User: What chemical problem does this site on the DUF6673 domain-containing protein from Amedibacillus dolichus pose for an 88-residue minibinder?

Target: MSQFKIPQWEVNGMKLPFDFDDADTMDRYMEAIMQLQEDAKNIATEGTRADEIRSYCALFDKMYDHIFGAGTADKIFEGRKNIRLYDKTYDDFIGFVKRCRMQTQQAMMNKVNKYSGKRNQQKRNFH

Starting binder: MSEEEKKLQKVKDIFALQVKIAADFFDDDVKEEIREKVDKAKSAEELLEVLEFSRGESEKIGGFDAPEMKKFLSKKYKILKEEIKKLL

The two are predicted to dock like this:
Amino acid sequence: MSQFKIPQWEVNGMKLPFDFDDADTMDRYMEAIMQLQEDAKNIATEGTRADEIRSYCALFDKMYDHIFGAGTADKIFEGRKNIRLYDKTYDDFIGFVKRCRMQTQQAMMNKVNKYSGKRNQQKRNFH
Amino acid sequence: MSEEEKKLQKVKDIFALQVKIAADFFDDDVKEEIREKVDKAKSAEELLEVLEFSRGESEKIGGFDAPEMKKFLSKKYKILKEEIKKLL
């Protein structure tokens, strides 16, 4: 159940909703990330360089499809199997998730302060 | 590269990948510091030191406080410890 505005991860011209307040979304996220942790133990060390690249990219394809639905990785990457692209995209995704978490934590802190009655406008323009 | 160096490099690559995929909210500079320490490590013992440094950073940000994050981080550090032990 969304609260107000569901955060959107913007990637390759798409907006992918990621509801940090939704239990099913967070289950999929945690399951996908933990599966990525497990799968990463088996990074390819045999085969051609192209085989290694495809194996690496497949780890993340599986994660995005798990979180956002089947076919998502194909839309993000458009068939490009490029380690640098995948690394940059993952860093951007994790940065987005971190911002969602921080925004939720701030909203929770504001509610706690509001209910405690200790949150006052104690700031003074003292410059 | 010797067989020992190849085994060490593989464990370092796995360590670096686990650091990359971590959802423990490290700042970019903390992640870079961990990556540098992994790159400079020359032994399983040095990698265990990096593991403990990384665990300490997770504790500083409260990573073990929330049940979901605790589960994720515990698995990360279990995986890293197991991979490092392959060198011993």

Reply: The mostly helical site mixes methionines and aromatic rings with charged and polar side chains, so a binder must cover greasy patches without stranding polar groups. Every structure and outcome here comes from computational prediction, not laboratory measurement.

User: What does A23S/D24G do?

Reply: It is expected to help, and becomes the working design. In binder helix 1, Ala23 only grazes target Tyr29, whereas Ser23 makes a backbone hydrogen bond with target Lys98. Gly24 replaces an unpartnered carboxylate near target Ile94, possibly allowing a closer approach. Binder Phe64 also gains target Phe20 and Arg101.

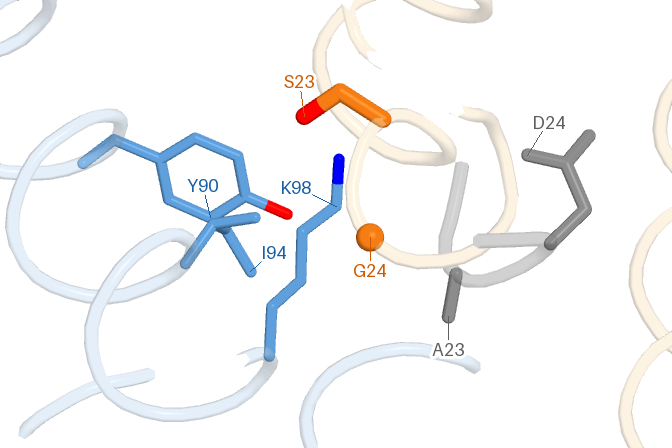
A23S/D24G near target Tyr90, Ile94 and Lys98, with old side chains gray, new ones orange and target residues blue. In every panel, a dashed line is a polar contact in that particular model; the text counts only contacts that most of the models share.

User: And S23T/F64V?

Reply: This candidate is predicted to weaken binding. Thr23 loses the bond to target Lys98. The binder's Phe64 ring spans target Phe20, Arg101, Thr104, Gln105 and Met108, while the smaller valine reaches only Met108.

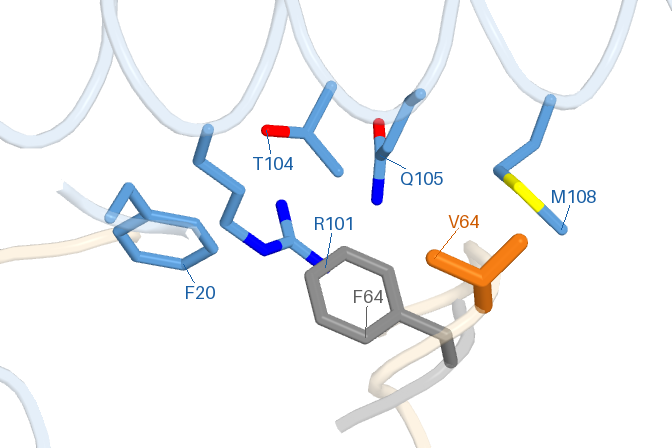
F64V beside target Phe20, Arg101 and Met108.

User: What about K10Q/G62Y?

Reply: It is expected to hurt. Gln10 gives up lysine's packing on target Thr45, and Tyr62 loses glycine's backbone hydrogen bond with target Arg101. Glycine may permit a loop shape that tyrosine resists.

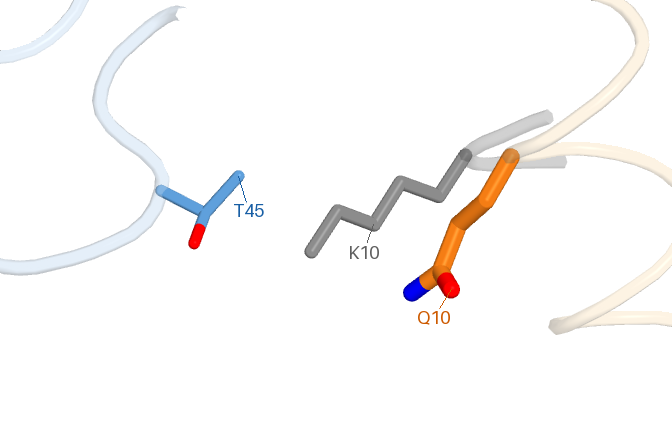
K10Q beside target Thr45.

User: How does G24A/F64V fare?

Reply: Predicted binding is about the same, so the working design stays. Ala24 rests on target Ile94 and forms a backbone hydrogen bond with Arg101. Val64 loses target Arg101 but here keeps the ring's other partners, so valine's fit seems to depend on context.

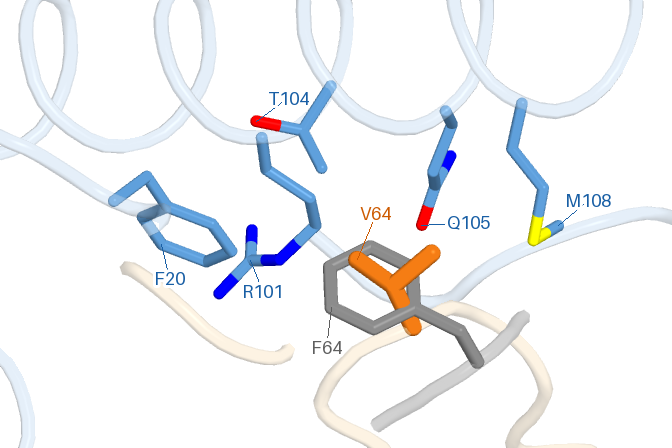
F64V among target Phe20, Gln105 and Met108.

User: What happens with F26D/E68D?

Reply: The pair is predicted to strengthen binding and is carried forward. Asp68 settles against target Met30, which glutamate only brushes, and binder Lys71 and Lys75 engage target Met34. Asp26 loses a backbone bond to target Lys98, though its charge may suit that neighbor. Neither change can be credited alone.

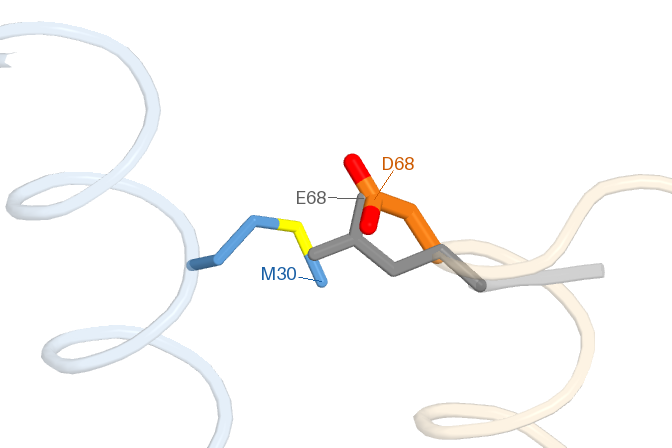
E68D beside target Met30.

User: And E36K/K76S?

Reply: These changes are expected to hurt, though the contacts do not explain why. Before and after, binder position 36 has no stable target partner and position 76 only skims target Gln37.

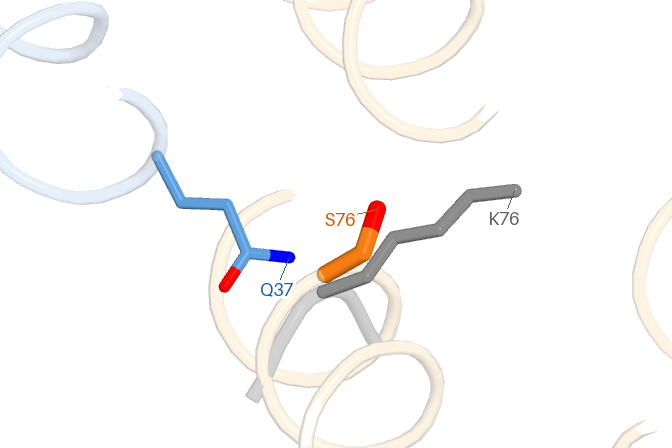
K76S near target Gln37.

User: What does L17M/F72L/K76E do?

Reply: It leaves predicted binding essentially level and is not kept. Met17 retains target Ala40, Tyr56 and Phe60 and adds Ile43. Leu72 trades packing on target Gln37 for Met30 and Met34, while Glu76 stays peripheral. Exchanging one hydrophobic side chain for another appears tolerable here.

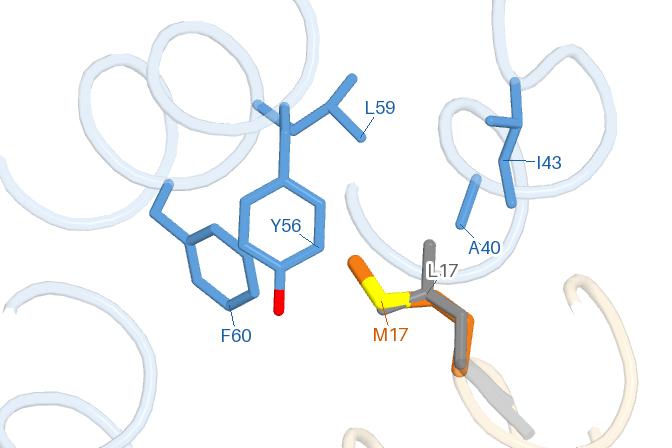
L17M among target Ala40, Ile43, Tyr56 and Phe60.

User: How about G24W/K71V?

Reply: Binding is predicted to weaken. Trp24 covers target Tyr29, Ile94, Val97 and Lys98, and Val71 adds target Met30. However, glycine's backbone bond to target Arg101 disappears, and binder Lys31 approaches target Lys98. Charge repulsion and lost bonding may outweigh the extra packing.

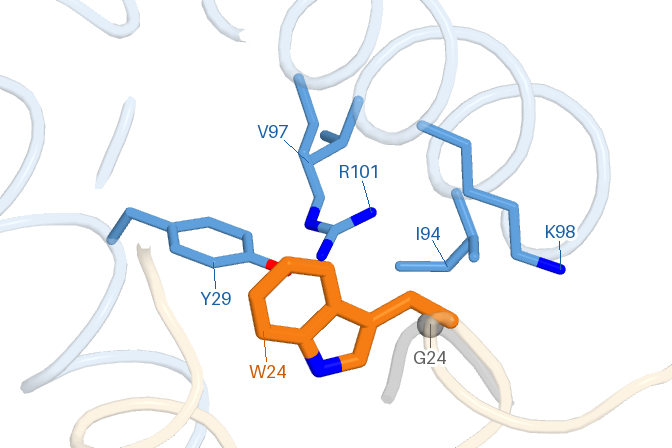
G24W against target Tyr29, Ile94, Val97 and Lys98.

User: And G24K/F72H/I79M?

Reply: This candidate is expected to hurt badly. Lys24 loses the bond to target Arg101 and brings positive charge to an already positive region. His72 hydrogen-bonds to target Gln37 but leaves Ile33, and Met79 loses target Gln37. Any of these could contribute.

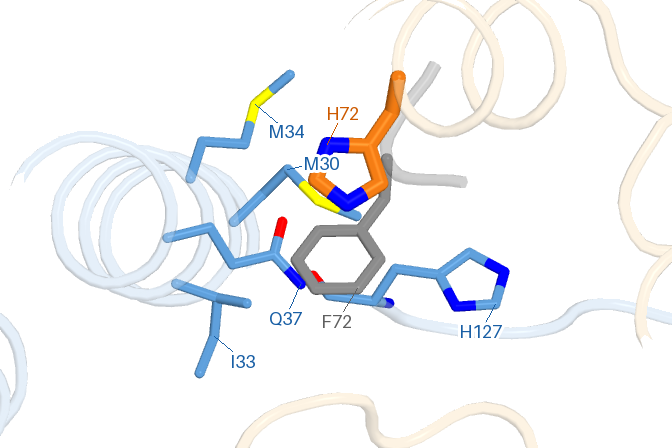
F72H near target Ile33, Met34 and Gln37.

User: What comes of I79V/E83F?

Reply: It is predicted to weaken binding. The shorter Val79 keeps target Lys41 but no longer reaches Gln37. Phe83 lies against Lys41, apparently without compensating, as binder Asp68 and Lys75 lose target Met30 and Met34.

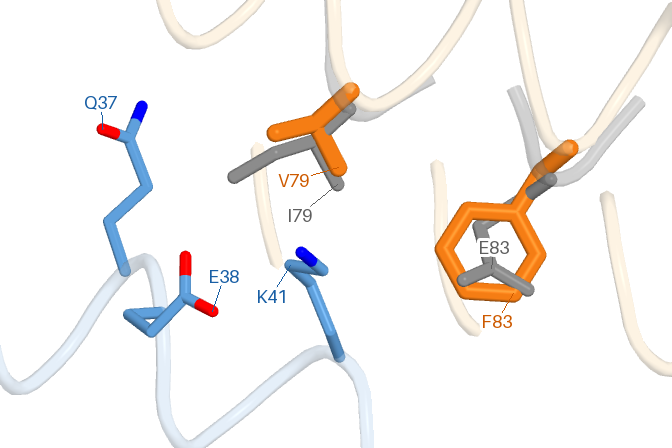
I79V/E83F near target Gln37, Glu38 and Lys41.

User: What about F72M/I79M?

Reply: The pair is expected to hurt. Met79 keeps isoleucine's partners, but Met72 loses packing on target Gln37, and binder Lys75 loses its bond to the backbone of target Met34. Flexible methionines may also cost more to hold in place.

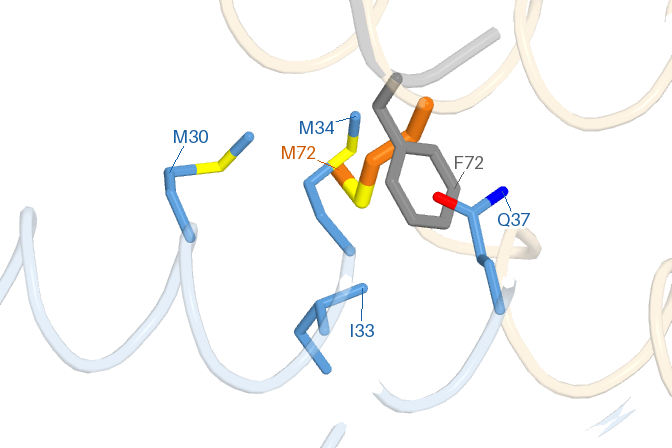
F72M beside target Ile33 and Gln37.

User: How does R55K/F72G/Y77H fare?

Reply: It is predicted to strengthen binding and becomes the working design. Gly72 gives up the ring's packing on target Ile33 and Gln37 but keeps the backbone bond with Gln37. The binder shifts, bringing its Phe25 onto target Ile33 and its Phe64 onto target Phe20. Removing the ring may allow this, although binder positions 55 and 77, without lasting target contacts before or after, could act indirectly.

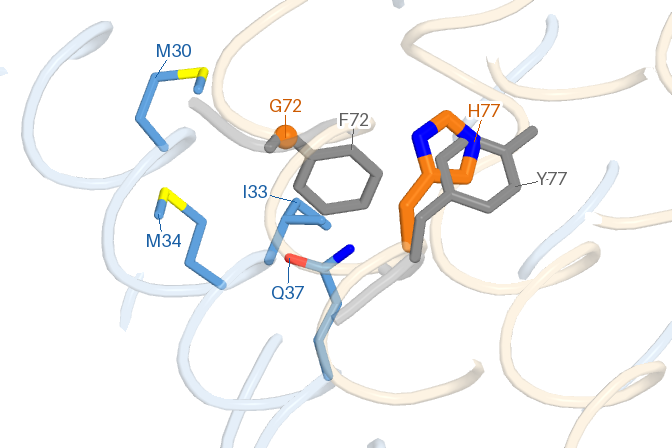
F72G/Y77H near target Ile33, Met34 and Gln37.

User: And Q18R/D68E/G72F?

Reply: This is expected to hurt severely. No reliable binding arrangement emerges, so new contacts cannot be read. Binder Gln18 normally bonds to the backbone of target Gln37, where arginine may not fit. The other changes restore larger residues beside target Met30 and Gln37, possibly obstructing the shifted binder.

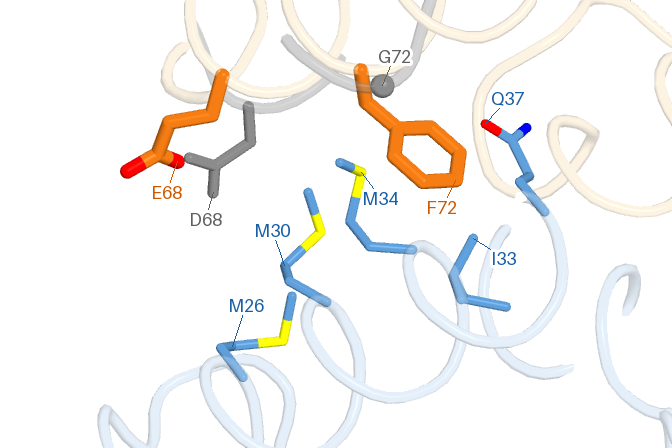
D68E/G72F near target Met30, Met34 and Gln37.

User: What does Q18M/G24D do?

Reply: It is predicted to weaken binding. Met18 touches target Gln37, Ala40 and Lys41 but cannot supply glutamine's hydrogen bond. Asp24 gains a hydrogen bond with target Tyr29 and a salt bridge with Arg101, yet stripping water from a carboxylate beside target Ile94 may be costly.

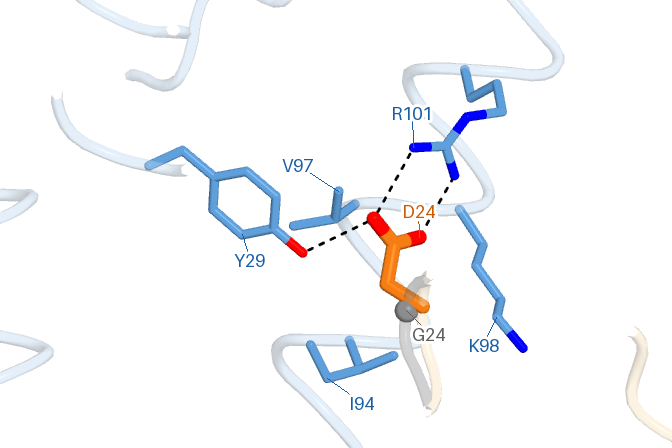
G24D among target Tyr29, Ile94 and Arg101.

User: How about I21Y/F25L/E57W?

Reply: Binding is predicted to weaken sharply, leaving no trustworthy placement. Tyrosine may be too large for Ile21's seat against target Leu36 and Gln37, and leucine may not match Phe25's reach across target Tyr29, Met30 and Ile33. Binder Glu57 has no regular target contact to lose.

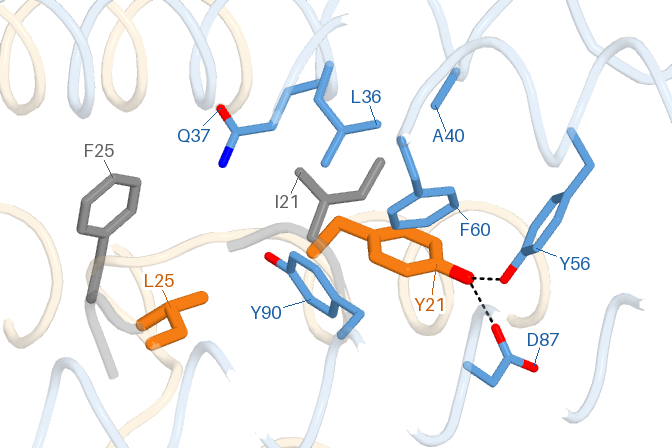
I21Y/F25L with target Leu36, Gln37 and Tyr90.

User: And E57A/K60Q?

Reply: It is expected to make little difference and is not adopted. Both positions lie in binder helix 3 and hold no lasting target contact in either form.

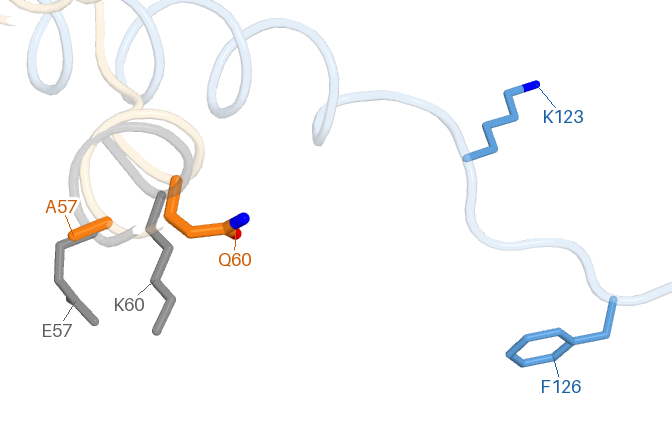
E57A/K60Q with target Lys123 and Phe126.

User: Which design comes out best overall?

Reply: The one carrying A23S/D24G/F26D/R55K/E68D/F72G/Y77H. It is predicted to bind far better than the start, with a confidently modelled interface.

Final binder: MSEEEKKLQKVKDIFALQVKIASGFDDDDVKEEIREKVDKAKSAEELLEVLEFSKGESEKIGGFDAPDMKKGLSKKHKILKEEIKKLL

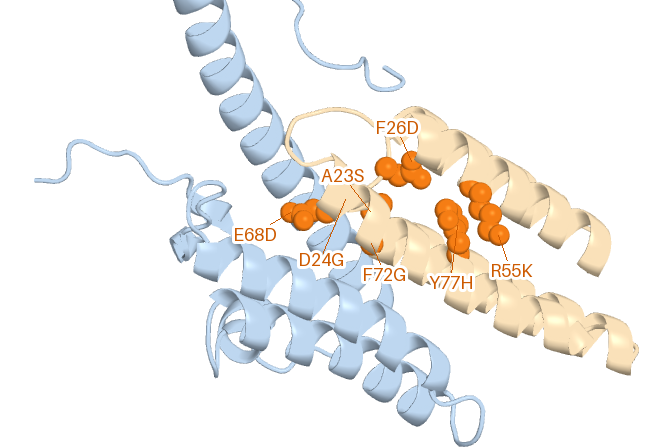
The final complex, with the target pale blue, the binder pale orange and side chains that differ from the start as orange spheres.

User: What does this target want from a binder?

Reply: The predictions favor hydrophobic anchors: binder Leu17 on target Ala40 and Tyr56, Ile21 on target Leu36 and Gln37, Phe25 on target Tyr29, Met30 and Ile33, Phe64 around target Phe20 and Met108, and Ile79 on target Gln37 and Lys41.

Around these, they favor matched polar groups. Binder Gln18 and Gly72 hydrogen-bond with target Gln37, and binder Ser23 and Asp26 with target Lys98, all involving backbone atoms. Binder Lys20 and Lys75 pair with target Asp91 and Glu38, and binder Asp28 and Asp65 with target Lys98 and Arg101.

They also favor small residues at close approaches: glycine at binder positions 24 and 72, and aspartate at 68. They disfavor candidates with bulk or charge at 24, tyrosine at 21, or replacements for Gln18 or Ile79. Because the changes come in combinations, each of these preferences remains an inference.